Client: Which surface of the target does this nanobody cover?

Consultant: A mostly helical patch of Speckle-type POZ protein from Strongyloides, identified by orthology to a human protein. Leucines and aromatic rings lie there among basic side chains, beside a loop with accessible backbone.

Client: Here is the target, possibly a single domain: MVNFLYTRRSPRMDEMAIEMLKIAEKYKLEELKLIATKSLLSSLNVENACEYLEKSEMYSAKVLKEFVIRYIYLNAKEVVKSEKWSRIVTLYPLLLARIFNVAVDID

And the starting binder: QVQLAESGGGLVQPGGSLRLSCSASGGTDFIIIMGWYRQAPGKQRELVASIFNNRNGNTNYADSVKGRFTISRDNVEKRVYLEMNNLKPEDTAVYYCNAFTISGEYWGQGTQVTVSS

This is the structural model for those sequences.
């Protein structure tokens, strides 16, 4: 009971935010894109990081992409074990390269 | 504009402890990451610890401080803390609070930490 009441995640809320991001890009609604971005950043975790990175590329969400890339670099030990990591390596090699570029700003 | 204010630095003996505090004020911005960097004389600034403003509150630490330092946050007060235990002379540095927000990156003025006998 307590864990259910304190879960911070609803799969529907994540799906709604991703759909909001898609709609915002389709209609060039920058304020809506920022609203969706804030929601996605709030829900960001190891399991969804690769998906959020892909969606940020698909929907031209620059702010989301910047922070998801930084998240992935800082949490790489866990993110590379995620189901969708191989998808990033295979389909988005330039995004993979940008993850290593973050090392200059952090290290 | 976000303004960051550090406190809690000082002189401590090896093996001692300090707690740094950083508060954010001035802006209505959405803060995404807060953290601590340090710079020792003659060295480049390096990440010490960071904490994401996500539901899980993910934290990251430099290898050199893992197990000795703990970052935490108070979302109500927009504060971040660094608890530093078992301090060593190599921890001597100016410690800077850092925040990444939607509008940009911000830095505090720095607080000196000196670990010496």
């Amino acid at each position: 009971m307590v864990n259910f009441l304190y879960t911070r995640r609803s799969p529907r809320m994540d799906e709604m935010a991703i759909e909001m991001l898609k709609i915002a890009e389709k209609y060039k609604l920058e304020e809506l894109k920022l609203i969706a971005t804030k929601s996605l950043l709030s829900s960001l975790n190891v399991e969804n990081a690769c998906e959020y990175l892909e969606k940020s590329e698909m929907y031209s969400a620059k702010v989301l992409k910047e922070f998801v890339i930084r998240y992935i670099y800082l949490n790489a030990k866990e993110v590379v074990k995620s189901e969708k990591w191989s998808r990033i390596v295979t389909l988005y090699p330039l995004l993979l390269a940008r993850i290593f570029n973050v090392a200059v700003d952090i290290d | 504009q976000v303004q960051l204010a550090e406190s809690g630095g000082g002189l401590v003996q090896p093996g001692g402890s300090l707690r740094l505090s950083c508060s954010a004020s001035g802006g209505t911005d959405f803060i995404i990451i807060m953290g601590w960097y340090r710079q020792a004389p003659g060295k480049q600034r390096e990440l010490v610890a960071s904490i994401f403003n996500n539901r899980n509150g993910n934290t990251n630490y430099a290898d050199s401080v893992k197990g000795r330092f703990t970052i935490s946050r108070d979302n109500v007060e927009k504060r971040v803390y660094l608890e530093m235990n078992n301090l060593k002379p190599e921890d001597t540095a100016v410690y800077y609070c850092n925040a990444f927000t939607i509008s940009g990156e911000y830095w505090g003025q720095g607080t000196q930490v000196t670990v010496s006998s």

Consultant: Numbering is sequential along each chain, with no antibody scheme. All structures and outcomes here are predictions, with no experimental measurements behind them. Each round makes swaps in the parent, the best binder so far.

Client: Where does F52L/F100R stand relative to the starting parent?

Consultant: Behind it in predicted binding. The binder's F52, in CDR2, rests on target Y71 and L74, and its F100, in CDR3, on target F67 and R70. The variant gives up both rings and has no reliable placement, so this round cannot apportion blame.

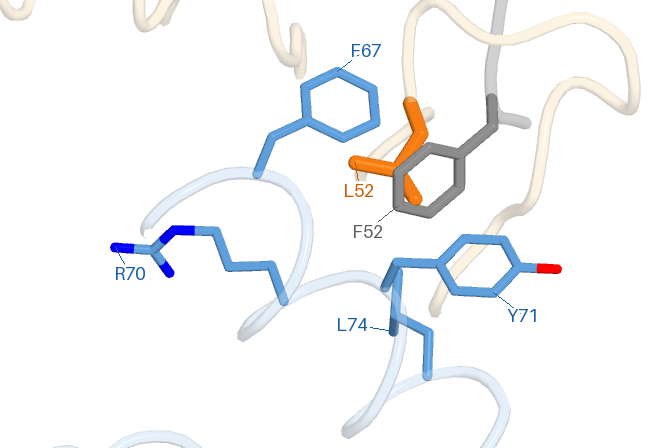
F52L is shown near target F67, R70, Y71 and L74, with the old side chain gray, the new orange and the target's residues blue. Dashes in these pictures mark polar contacts in a single prediction; the description keeps to bonds found in a majority of the models.

Client: What verdict would you give I32F/F100I?

Consultant: Neutral; predicted binding is about flat, and the parent stays. In CDR1, F32 keeps isoleucine's contacts with target L41 and F67 and adds L44. The binder's I100 still meets target F67 and R70. The extra contact brings no net gain.

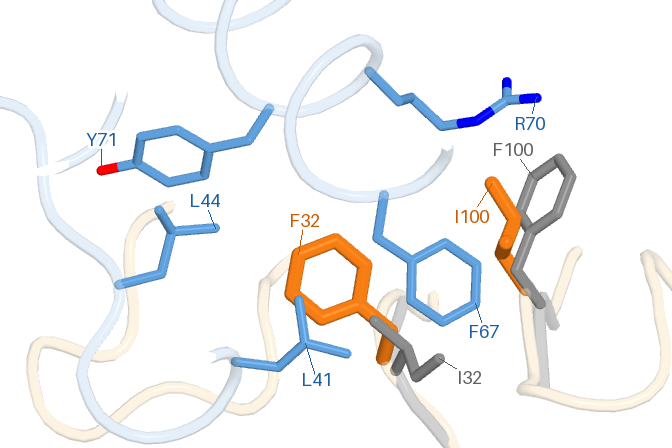
I32F/F100I is shown with target L41, L44, F67, R70 and Y71.

Client: So if I introduce I32P/R55L, does binding go down?

Consultant: No, it is predicted to hold steady, and neither swap is kept. Proline loses target L41 but retains F67. In CDR2, leucine removes a positive charge near target R9 and loses S43, while keeping the backbone hydrogen bond to S42. Binder I102 also gains target V63, so gains and losses may cancel.

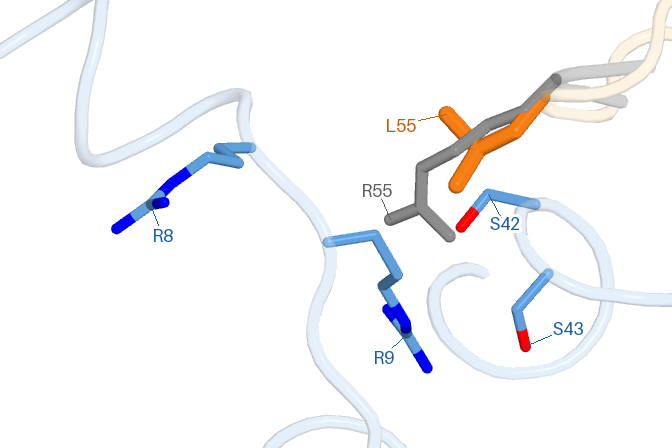
R55L is shown with target R8, R9, S42 and S43.

Client: What consequence does F52I/F100Y have?

Consultant: Predicted binding becomes weaker. A branched side chain replaces the ring against target Y71 and L74, and the ring against F67 and R70 gains a hydroxyl. No dependable pose emerges to show which matters.

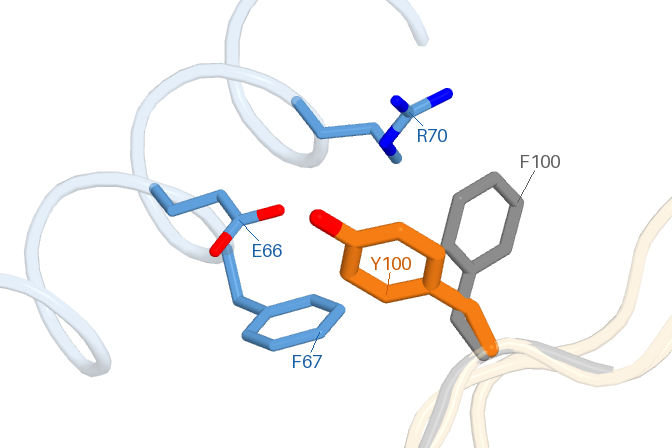
F100Y is overlaid on the parent's pose beside target E66, F67 and R70.

Client: Good or bad for binding: N58T?

Consultant: Bad, by prediction. In CDR2, N58 lies against target Y71 and hydrogen-bonds to it. Threonine is also polar, though shorter and branched, but the variant's placement is too uncertain to explain the loss.

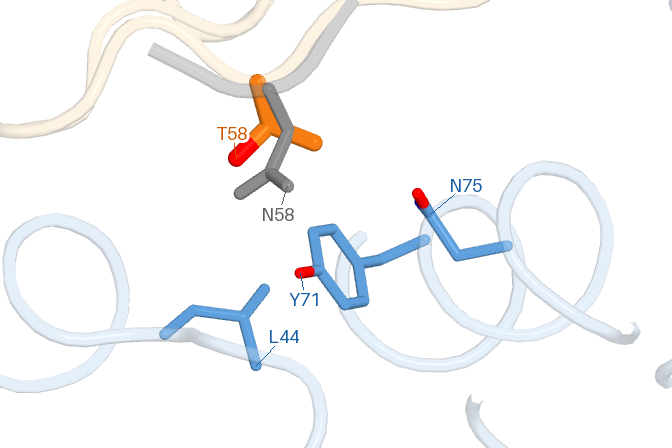
N58T is overlaid on the parent's pose beside target L44, Y71 and N75.

Client: How does N56S/N58W stack up against the parent?

Consultant: Behind it, as modelled. N56 in CDR2 only grazes target N45, whereas binder N58 bonds to target Y71. Tryptophan's bulk might be the trouble, but the swaps come together and no clear pose results.

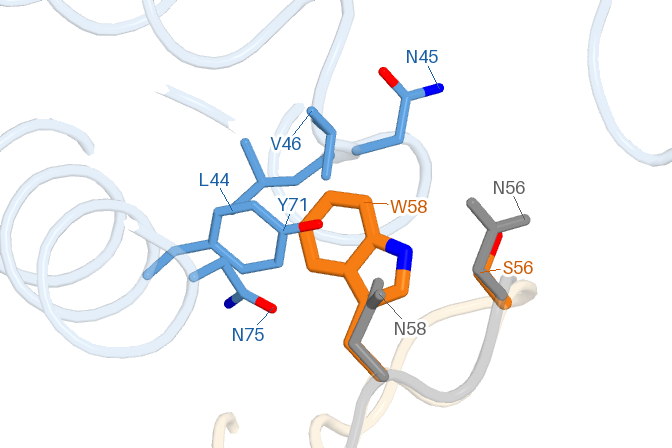
N56S/N58W is overlaid on the parent's pose near target N45, Y71 and N75.

Client: Where does F52N/R55P stand?

Consultant: Behind the parent in predicted binding, with no settled pose. Asparagine removes the ring covering target Y71 and L74. Proline restricts the backbone and lacks an amide hydrogen, just where binder R55 bonds to target S42. Either could hurt.

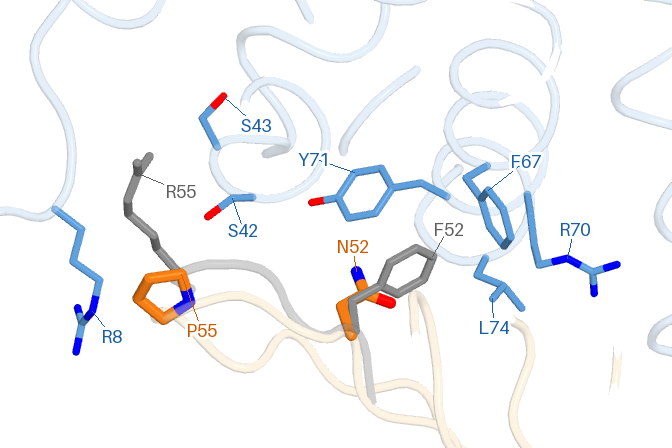
F52N/R55P is overlaid on the parent's pose near target S42, S43, Y71 and L74.

Client: What is your verdict on F100R alone?

Consultant: Very favourable; predicted binding rises greatly, and this becomes the parent. Arginine lies against target F67 and R70 as phenylalanine did, despite sharing R70's charge, so the contacts don't explain the gain. The result does implicate F52L in the first round's loss.

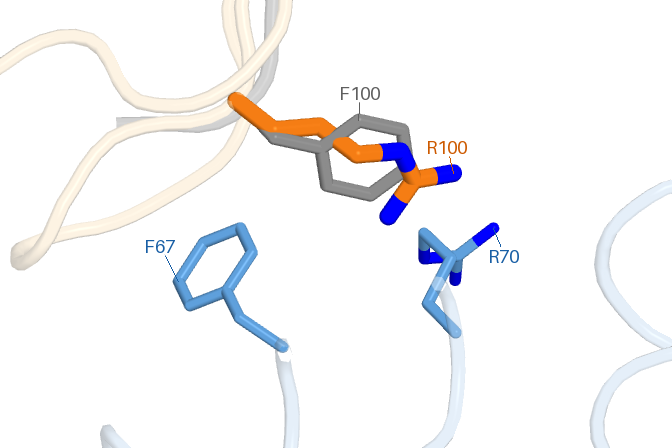
F100R is shown with target F67 and R70.

Client: If I now introduce F30E/T101G, does binding go down?

Consultant: No, it is predicted to go up, and both swaps carry forward. In CDR1, E30 keeps phenylalanine's contact with target K38 and adds a salt bridge. CDR3 position 101 only brushes target F67 before and after, and binder R55 loses its packing against target R9. The charge pairing is the likelier cause, though it isn't isolated.

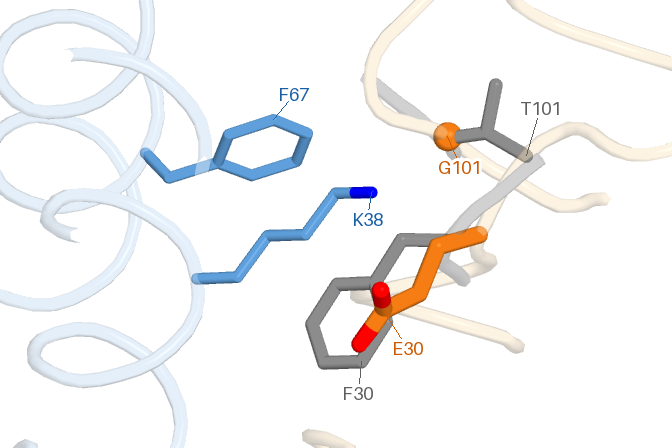
F30E/T101G is shown with target K38 and F67.

Client: What does N58M do to binding?

Consultant: It becomes much weaker in the prediction. Methionine touches target Y71 and N75 but loses the hydrogen bond to Y71. Binder N54 and N56 gain bonds to the target backbone, yet binder E30 parts from target K38. The nanobody may be shifting at the salt bridge's expense.

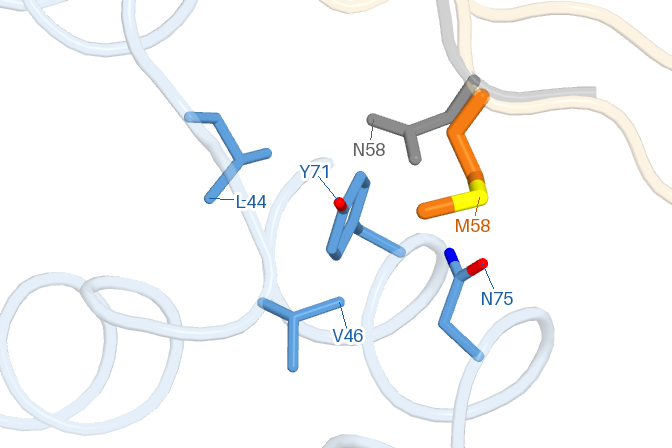
N58M is shown with target L44, V46, Y71 and N75.

Client: Good or bad: I33L/N58T?

Consultant: Good; predicted binding improves, and both swaps join the parent. In CDR1, L33 keeps target R70 but lets go of F67. Binder T58 preserves asparagine's packing and hydrogen bond with target Y71. Since N58T alone hurts the starting design, its effect seems to depend on L33 or the swaps already adopted.

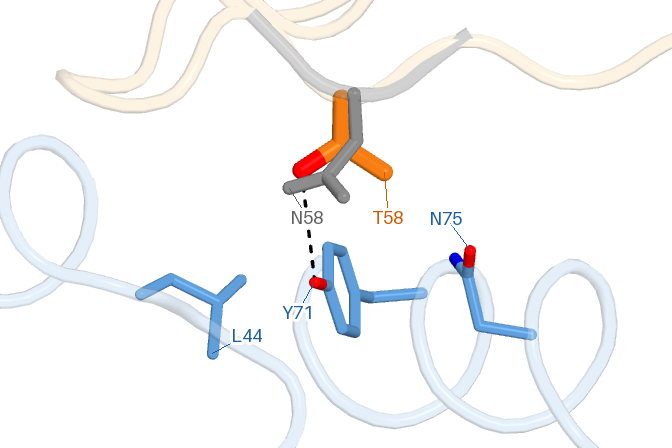
N58T is shown with target L44, Y71 and N75.

Client: How does F52L/N54W stack up against that parent?

Consultant: Far behind it, by prediction, and without a trustworthy pose. In CDR2, N54 sits against target S42 and hydrogen-bonds to the backbone of L44. Tryptophan may not fit there, and F52L, which removes the ring on target Y71 and L74, is already suspect.

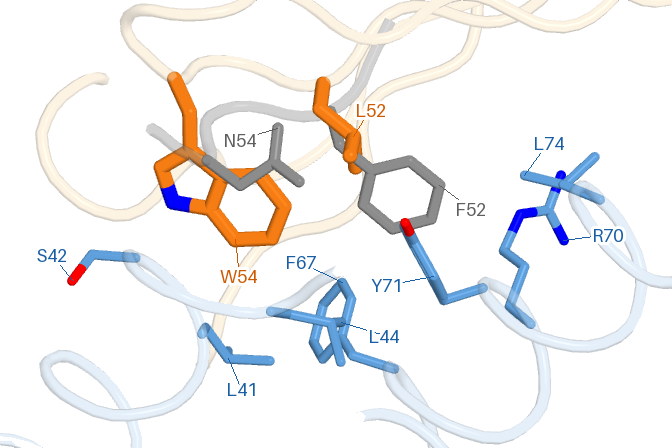
F52L/N54W is shown near target S42, L44, Y71 and L74.

Client: Where does R100Y stand relative to the parent?

Consultant: Behind it in computed binding. Tyrosine keeps target F67 and R70 and trades the like-charge pairing for a hydrogen bond to R70, while binder I102 loses target K38. The local chemistry looks friendlier, so arginine's advantage remains largely unexplained.

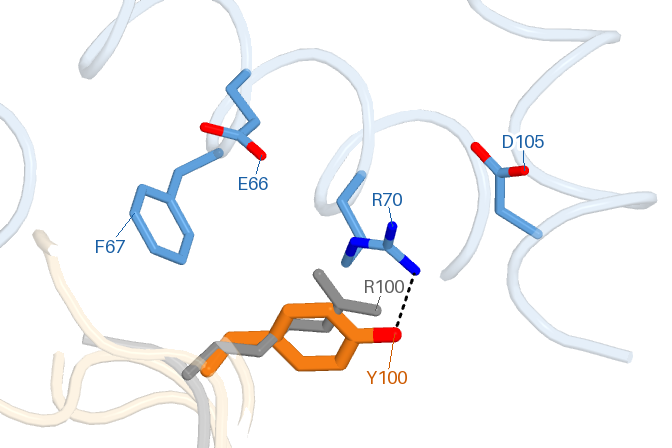
R100Y is shown with target E66, F67, R70 and D105.

Client: What verdict would you give E30W/T58D?

Consultant: Unfavourable; predicted binding goes down. Tryptophan touches target K38 and L41 but cannot form the salt bridge, while aspartate retains threonine's contacts with Y71. Packing by binder R55 on target R9 and binder I102 on target L34 also disappears. Losing the charge pair plausibly matters, though aspartate may contribute.

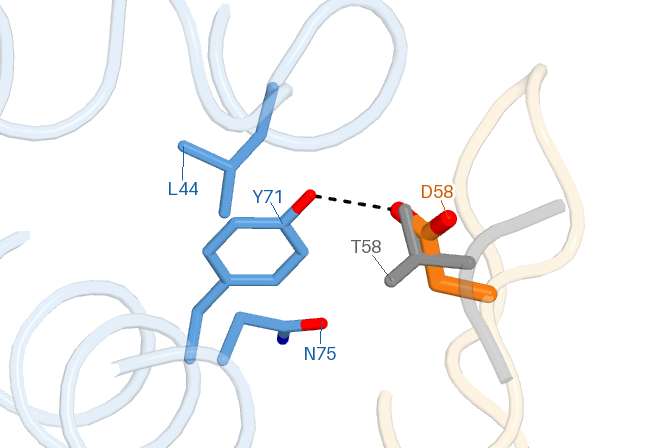
T58D is shown with target L44, Y71 and N75.

Client: If I introduce N54Y/T59S, does binding go down?

Consultant: Yes, it is predicted to drop sharply. Tyrosine contacts target L41 and S42 but forfeits the bond to L44's backbone. Binder E30 loses target K38, and binder F52 loses target L74. CDR2 position 59 makes no lasting contact either way, which points toward N54Y without proving it.

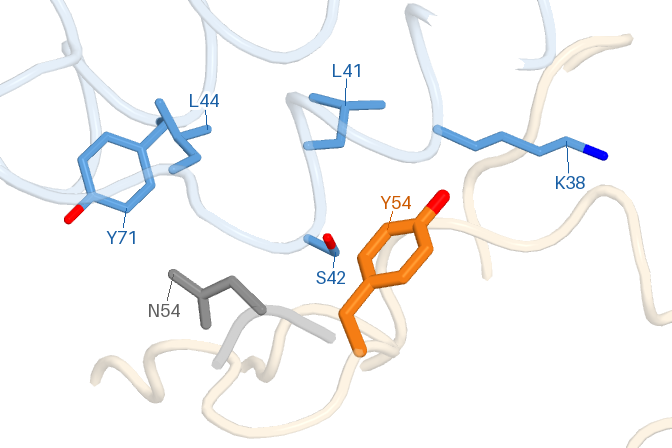
N54Y is shown with target K38, L41, S42, L44 and Y71.

Client: What consequence does F52P/N54T have?

Consultant: Modelled binding becomes far weaker, with no convincing placement. Proline removes the aromatic surface against target Y71 and L74 and may distort CDR2, while threonine may be too short to reach the backbone of target L44.

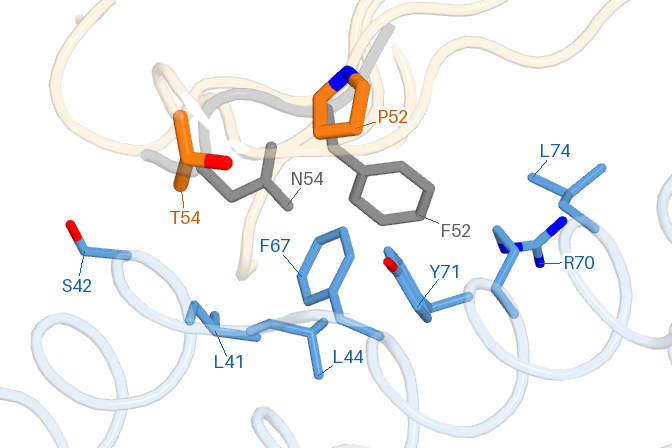
F52P/N54T is overlaid on the parent's pose near target S42, L44, Y71 and L74.

Client: Good or bad for binding: I32R/I102R?

Consultant: Very bad, as predicted. Binder I32 covers target L41 and F67, and I102 in CDR3 covers target L34, K38 and V63. Putting positive charges on this greasy surface beside a lysine is probably costly, though there is no reliable pose to confirm it.

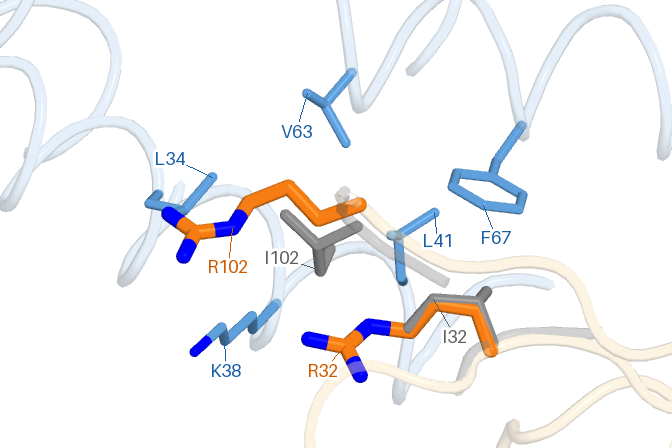
I32R/I102R is overlaid on the parent's pose beside target L34, K38, L41, V63 and F67.

Client: Which design comes out best overall?

Consultant: F30E/I33L/N58T/F100R/T101G, predicted to bind far better than the start, with a confidently modelled interface. Its sequence is: QVQLAESGGGLVQPGGSLRLSCSASGGTDEIILMGWYRQAPGKQRELVASIFNNRNGTTNYADSVKGRFTISRDNVEKRVYLEMNNLKPEDTAVYYCNARGISGEYWGQGTQVTVSS

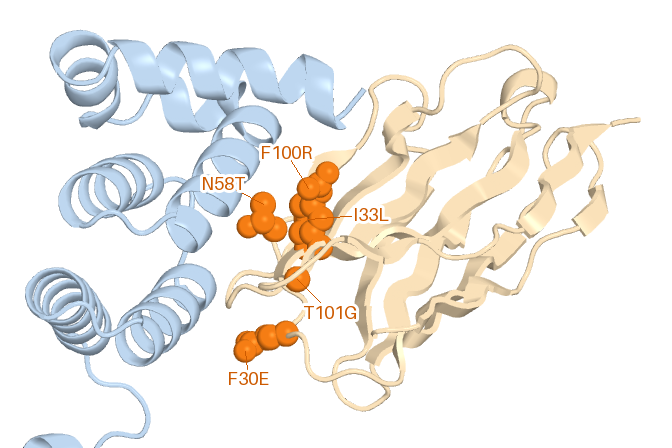
The final complex shows the target pale blue and the binder pale orange, with side chains changed from the start as orange spheres.

Client: So what does this target want from a binder?

Consultant: The predictions favor hydrophobic cover with well-placed polar contacts. Binder F52 covers target Y71 and L74, and every variant replacing it fares worse, though always alongside another swap. Nonpolar side chains at binder 32 and 102 cover target L41, F67, L34 and V63, with some freedom of shape at 32.

They also favor binder E30 opposite target K38, N54 bonded to the target's loop backbone, and a small hydrogen-bonding residue at 58 facing target Y71. Threonine succeeds there only alongside other swaps, including I33L. Arginine at binder 100, against target F67 and R70, gives the one large gain traceable to a single swap, although charge alone would argue against it.

The predictions discourage bulky residues at binder 54 or 58, losing the ring at 52, and placing arginines at both 32 and 102.